The site on this DUF4102 domain-containing protein from Paracoccus poses a problem of mixed chemistry. Its strands carry several arginines among aromatic, aliphatic and small polar side chains, and the adjoining loops add both acidic and basic groups. A binder has to cover this surface while compensating the polar groups that it takes out of water.

Target sequence: MRNRERLTEKLVRAAERRVKAWQIFDTEVLGLSICIYPSGGRSFMFDYRAAGRQRRLTIGRWPEWNVTAARERAKALRRVIDSGLDPLSEREEIREAPRFPDLVDR

The starting design is a helical minibinder of 84 residues: DEILEDIAEELRKIFPDPESQRRLLAAAAEFLRTRDVRILFEAYRRVRRKVGSGSAEQWAALVENFLAADELAEFRRLVREENQ

Every statement about binding rests on a computed assessment of the interface, and the structures are likewise predicted, with nothing measured. Each round makes one or more replacements in the parent, the best design up to that point, and is judged against it.

## Round 1: E10K

In this binder, E10K is predicted to reduce binding. The parent's E10, in helix 1, lies against target Y37 and forms a hydrogen bond with it. The lysine variant cannot be placed reliably, so its contacts are unknown, but reversing the charge plausibly suits an arginine-rich surface poorly. E10 stays.

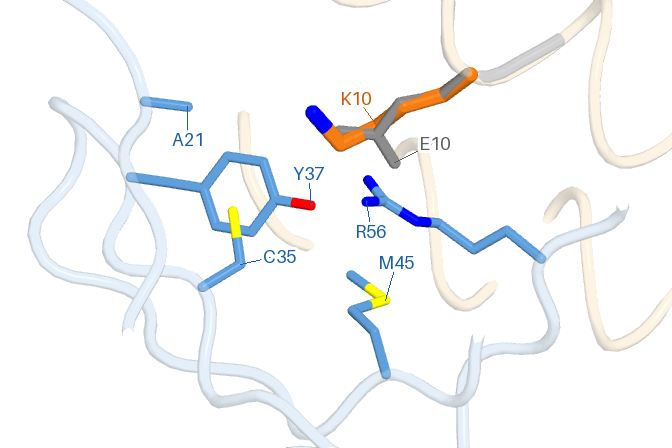
E10K laid onto the parent's pose, with the old side chain gray, the new one orange, and target A21, Y37, M45 and R56 blue. Each close-up shows one of several predicted models, with close polar atoms joined by dashes; the description keeps to bonds found in a majority of the models.

## Round 2: K13Y

Predicted binding of the target improves after K13Y. The helix 1 lysine makes backbone hydrogen bonds to target R55 and R56, but holds its positive charge close to that of R56. Tyrosine keeps the backbone bond to R55 and lies across Q54, R55 and R56, probably trading repulsion for broader packing. The pose shifts, bringing binder D6 onto target A21 and drawing binder E2 off target K20. This variant becomes the parent.

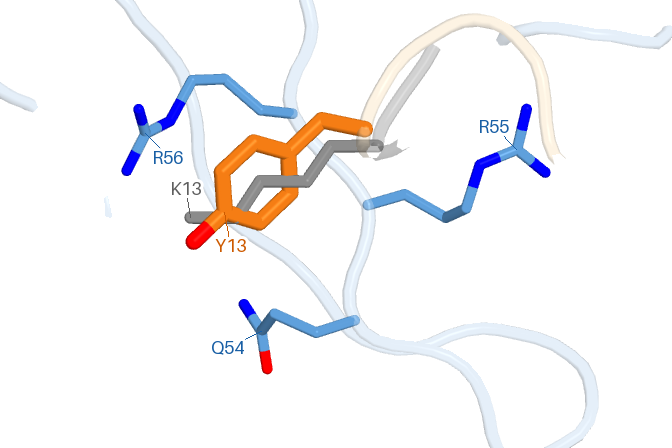
K13Y beside target Q54, R55 and R56.

## Round 3: E2V and Q58Y

For the modelled complex, E2V with Q58Y is a strongly affinity-reducing change. Binder E2 only grazes target V19 and K20, whereas Q58, in helix 4, rests against target L57, T58 and L88 and hydrogen-bonds to the T58 backbone. No dependable pose emerges for the variant. Losing the glutamine seems the likelier cause, though the replacements are not separated. Neither is kept.

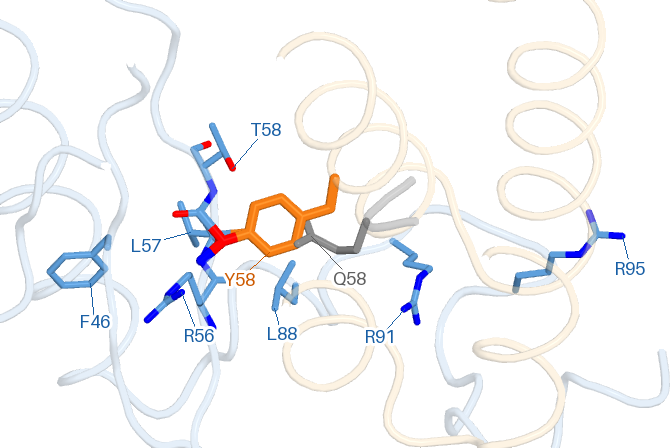
Q58Y among target F46, R56, L57, T58 and L88.

## Round 4: S53H

The S53H variant seems, by prediction, to bind about as strongly as the parent. Serine at this helix 4 position skims target E92, and histidine skims target E93. Neither appears engaged enough to matter, and the parent is unchanged.

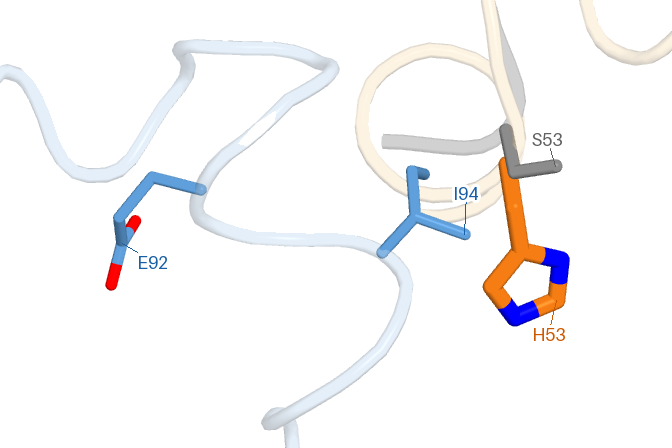
S53H with target E92 and I94.

## Round 5: E10D

In this binder, E10D lowers computed binding. Aspartate preserves the charge and the hydrogen bond to target Y37, and in a shifted pose it adds a salt bridge to target R56. However, it is one methylene shorter and loses glutamate's packing against Y37. Negative charge alone seems insufficient here, and glutamate is retained.

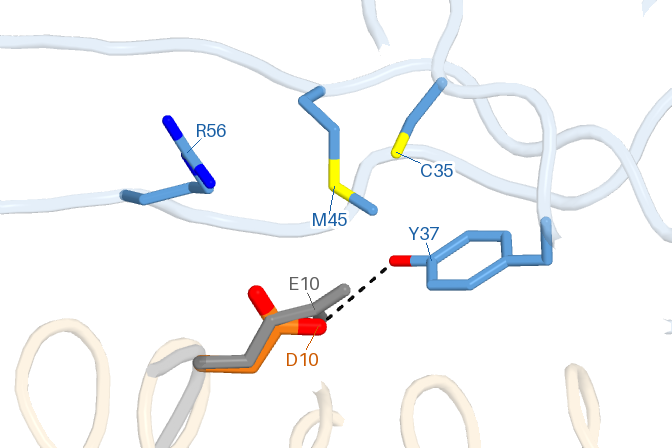
E10D near target C35, Y37, M45 and R56.

## Round 6: S53Q

Modelled binding remains comparable after S53Q. The pose moves, and a marginal contact with target E92 gives way to an equally marginal one with target E90. As with histidine, this suggests a position at the fringe of the interface. The parent keeps S53.

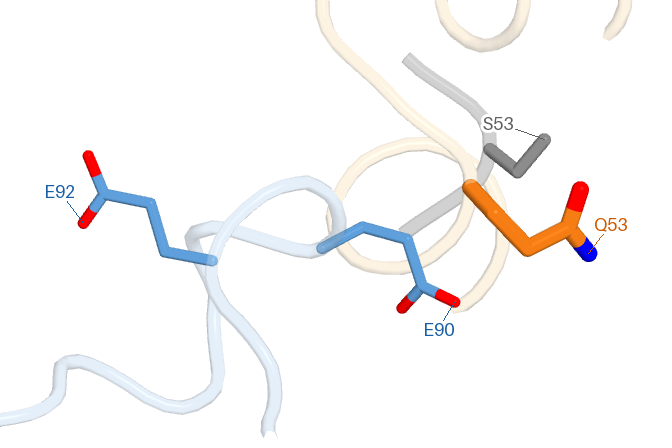
S53Q with target E90 and E92.

## Round 7: D6L

For the binder in complex with the target, D6L is predicted to be affinity-reducing. D6, in helix 1, sits against target K20 and A21, forming a salt bridge with the lysine and a hydrogen bond with the alanine backbone. Leucine contacts target A21 and Y37 but can make neither polar interaction. Its added bulk apparently does not repay that loss, and it is discarded.

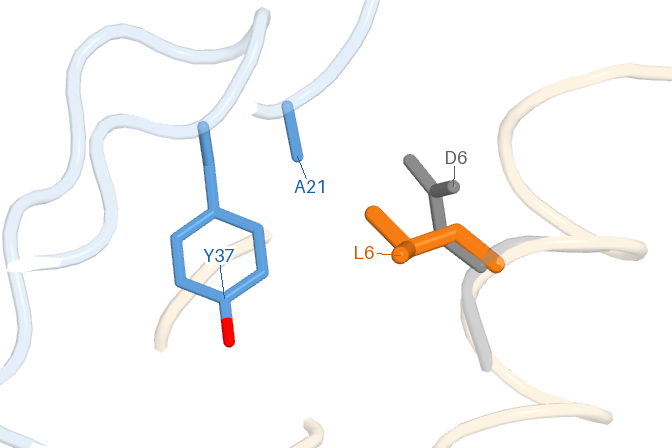
D6L with target A21 and Y37, the parent laid onto the new pose.

## Round 8: E10R

The E10R variant is expected to bind far less strongly than the parent. It removes the glutamate that packs and hydrogen-bonds with target Y37, and its own placement is uncertain. Together with E10K, this suggests that a cation is unwelcome here, perhaps because target R56 is nearby. The parent stands.

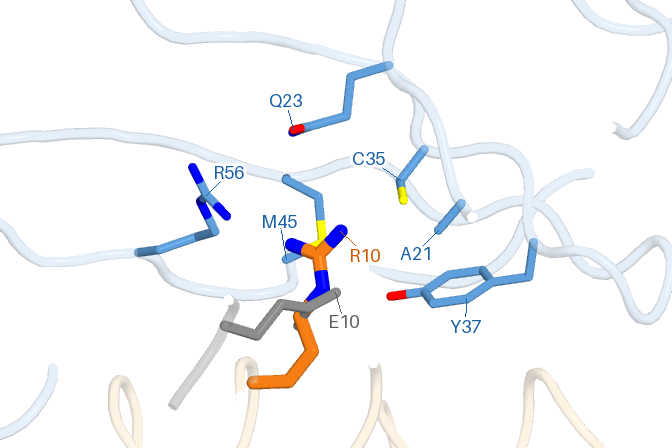
E10R among target A21, Q23, Y37, M45 and R56.

## Round 9: R76Y

In this binder, R76Y sharply reduces predicted binding. R76, in helix 5, forms a salt bridge with target E64 despite lying near the like charge of target R61. The tyrosine variant has no trustworthy pose. A neutral ring would remove both attraction and repulsion, so the salt bridge may matter more. R76 is kept.

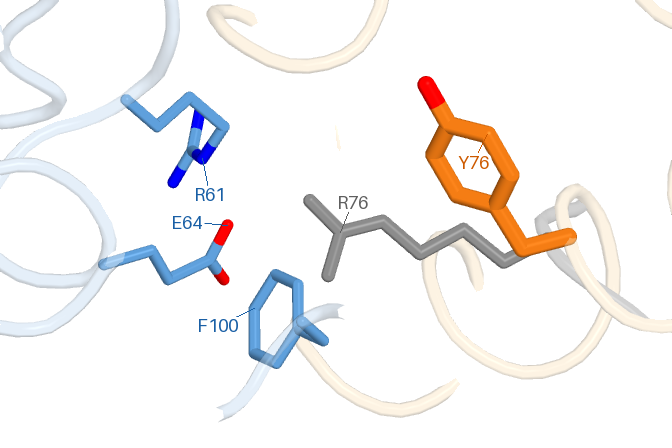
R76Y laid onto the parent's pose, with target R61, E64 and F100.

## Round 10: E10I

Computed binding deteriorates after E10I. Isoleucine still packs against target Y37 and also reaches target M45, but it cannot supply glutamate's hydrogen bond. As the pose adjusts, binder N65 also loses its hydrogen bond to Y37, while binder E2 settles on target V19. The new packing seems a poor exchange for these polar contacts, and the replacement is dropped.

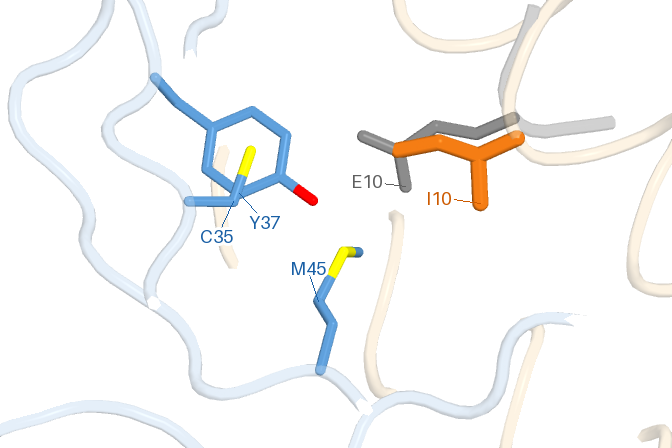
E10I beside target C35, Y37 and M45.

## Round 11: Y13Q

In the modelled complex, Y13Q is an affinity-reducing change. Where tyrosine spans target Q54, R55 and R56, glutamine rests only on R56, and the backbone hydrogen bond to R55 disappears. The pose also shifts, and binder D6 no longer lies against target A21. Since glutamine is neutral too, tyrosine's advantage probably involves its broad ring as well as its lack of charge. Y13 stays.

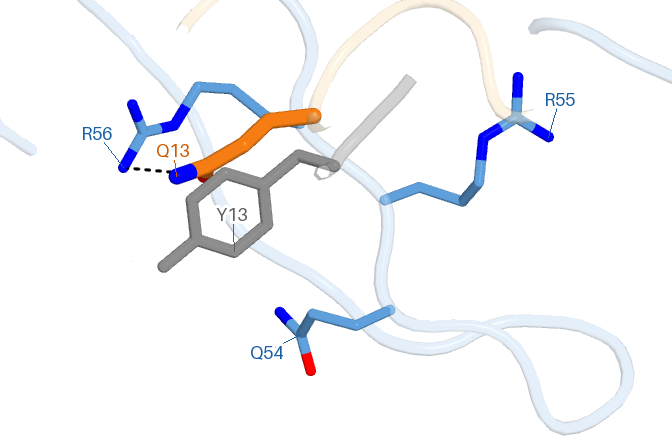
Y13Q beside target Q54, R55 and R56.

## Round 12: A61V

The A61V variant appears in the prediction to bind less strongly than the parent. A61, in helix 4, sits against target T58, and the valine variant yields no reliable arrangement. A branched side chain may crowd this contact, and valine also favors helices less than alanine does. Alanine is retained.

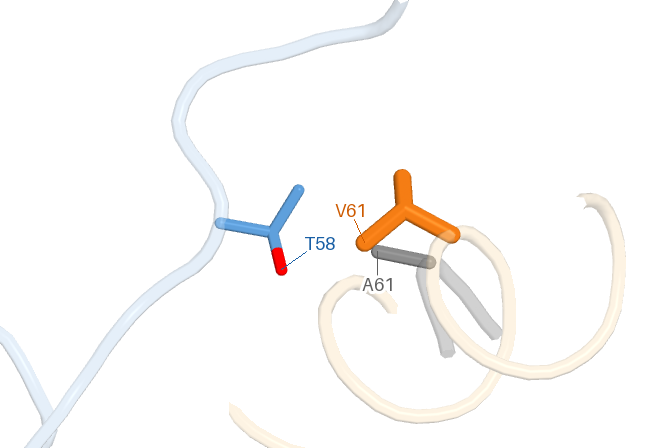
A61V with target T58.

## Round 13: Q58W and R76P

In this binder, Q58W with R76P is predicted to reduce binding greatly. The pair removes both the glutamine that fits against target L57, T58 and L88 and the arginine that pairs with target E64. The variant's pose is unresolved. Tryptophan may be too large and proline may distort helix 5, but their effects cannot be told apart. Neither is carried forward.

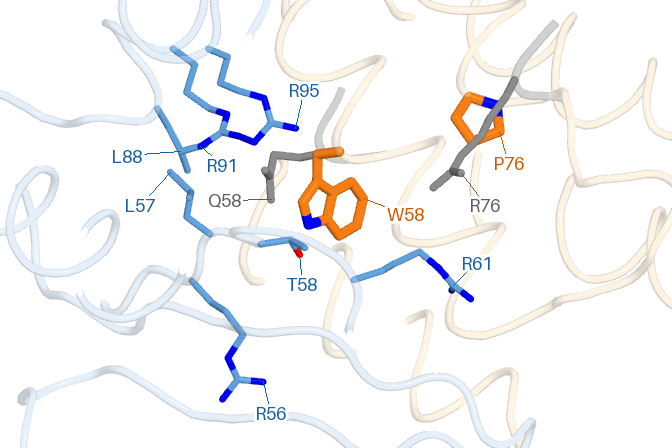
Q58W and R76P laid onto the parent's pose, with target R56, L57, T58, R61 and L88.

## Round 14: D6A

Predicted binding improves after D6A. Alanine gives up aspartate's contacts with target K20 and A21 and lies against target Y37 in a shifted pose. Binder E10 leaves Y37 for a salt bridge with target R56, while binder E2 and F66 gain packing against target V19 and S39, respectively. The backbone of binder E64 loses its hydrogen bond to target R61.

Leucine at position 6 also reaches Y37 yet fares worse than aspartate, so small size is plausibly what allows this more favorable seating. The D6A variant becomes the parent.

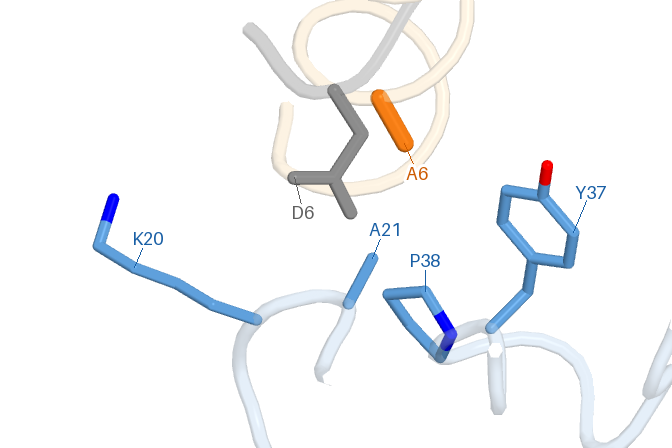
D6A among target K20, A21, Y37 and P38.

## Round 15: L72Y

For the binder in complex with the target, L72Y is computed to be affinity-reducing. L72, in helix 5, only brushes target R61 and E64, whereas tyrosine packs against the former and hydrogen-bonds to the latter. The binder's own E64 regains its backbone bond to R61, and binder R76 is no longer close to that like charge. These seemingly helpful contacts do not explain the result. L72 stays.

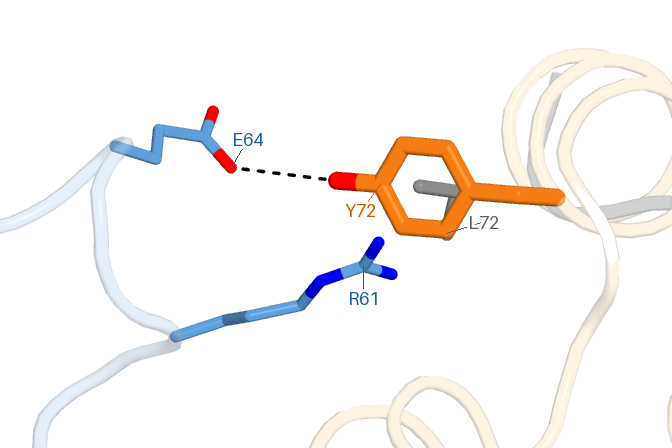
L72Y with target R61 and E64.

## Round 16: I3V

The I3V variant is predicted to bind less strongly than the parent. Isoleucine, in helix 1, lightly touches target P38 and S39, and the smaller valine grazes only P38. Such faint contacts offer little explanation for the decline. The parent keeps I3.

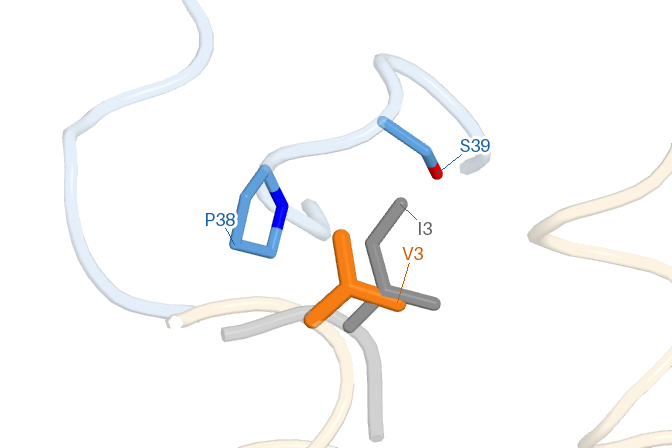
I3V near target P38 and S39.

## Round 17: E10L

In this binder, E10L greatly reduces modelled binding. Glutamate now forms a salt bridge with target R56, which leucine exchanges for packing against target Y37. Binder I14 gains a backbone hydrogen bond to target R55, evidently without making up the difference. As with isoleucine, nonpolar contact seems unable to substitute for the carboxylate. E10 is retained.

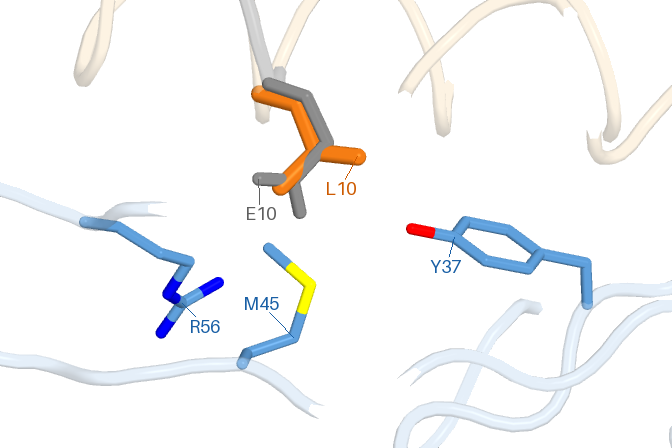
E10L beside target Y37, M45 and R56.

## Round 18: P16D and S55Y

Computed binding improves after P16D and S55Y together. The binder's loop proline scarcely reaches target R53, whereas aspartate forms a salt bridge with it. In helix 4, S55 has no consistent target partner, but tyrosine hydrogen-bonds to target D86 and rests against target L88. The pose shifts, and binder I14 gains a backbone hydrogen bond to target R55.

Both replacements add complementary chemistry at previously underused positions, so either or both may be responsible. The double variant becomes the parent.

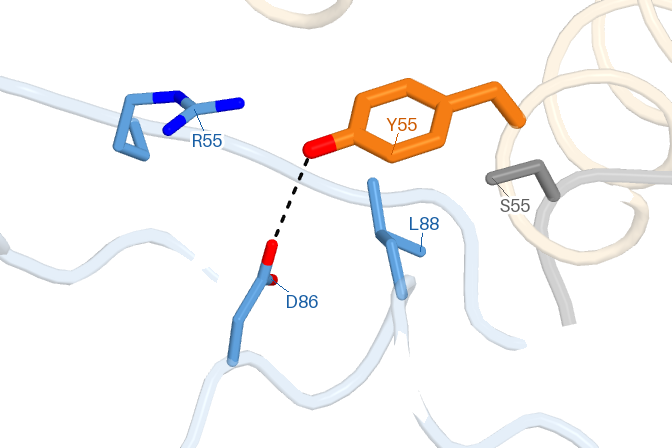
S55Y with target R55, D86 and L88.

## Round 19: N65Q

For the modelled complex, N65Q is an affinity-reducing change. N65, in helix 4, lies against target Y37 and hydrogen-bonds to target S43 and, through its own backbone, to target S39. Glutamine keeps all of these and adds a bond to the backbone of target R42, so the contacts do not account for the decline. Ordering a longer side chain may carry a cost. N65 stays.

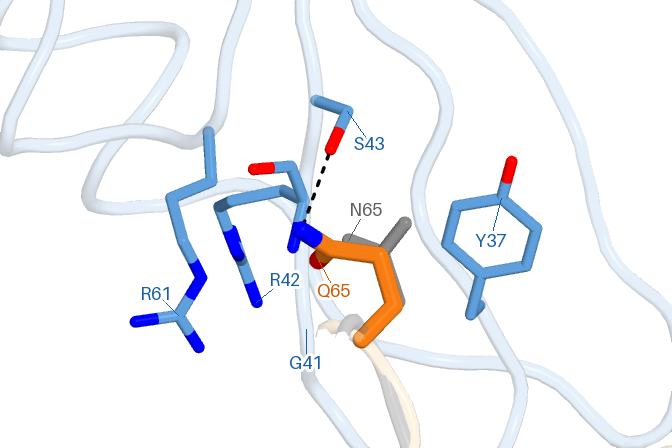
N65Q among target Y37, G41, R42, S43 and R61.

## The resulting design and the target's preferences

The best design comes from round 18 and carries D6A, K13Y, P16D and S55Y. It is predicted to bind far better than the starting design, and its interface is modelled with confidence.

Final sequence: DEILEAIAEELRYIFDDPESQRRLLAAAAEFLRTRDVRILFEAYRRVRRKVGSGYAEQWAALVENFLAADELAEFRRLVREENQ

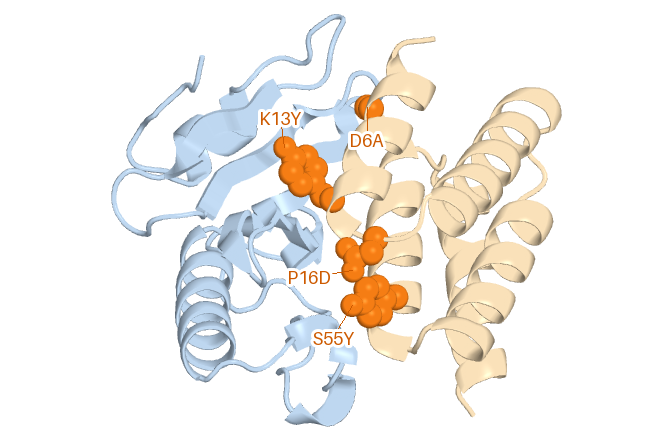
The whole final complex, with the target pale blue, the binder pale orange, and side chains that differ from the start as orange spheres.

The predictions favor a binder that meets the target's basic stretch from R53 to R56 with acids and an aromatic ring. Binder E10 pairs with target R56, binder Y13 covers target Q54 to R56, and binder D16 pairs with target R53, while the backbone of binder residues 12 to 14 adds hydrogen bonds. Earlier in helix 1, E2 and E5 pair with target K20, isoleucine is preferred to valine at position 3, and a small alanine at position 6 joins binder N65 and F66 around target Y37.

On helix 4, the favored arrangement sets Q58 and a compact A61 against target T58, with Y55 reaching target D86 and L88, although the benefit of Y55 is seen only jointly with D16. On helix 5, R76 supplies a positive partner for target E64. Binder position 53 accepts histidine or glutamine with little predicted effect.

The predictions argue against basic, aliphatic or shorter acidic side chains at binder position 10, lysine or glutamine at 13, and tyrosine at 76. Large aromatics at 58 are suspect, though tested only alongside other replacements. Extra bulk is also disfavored, as seen with leucine at 6, valine at 61, glutamine at 65 and tyrosine at 72, even where it adds contacts.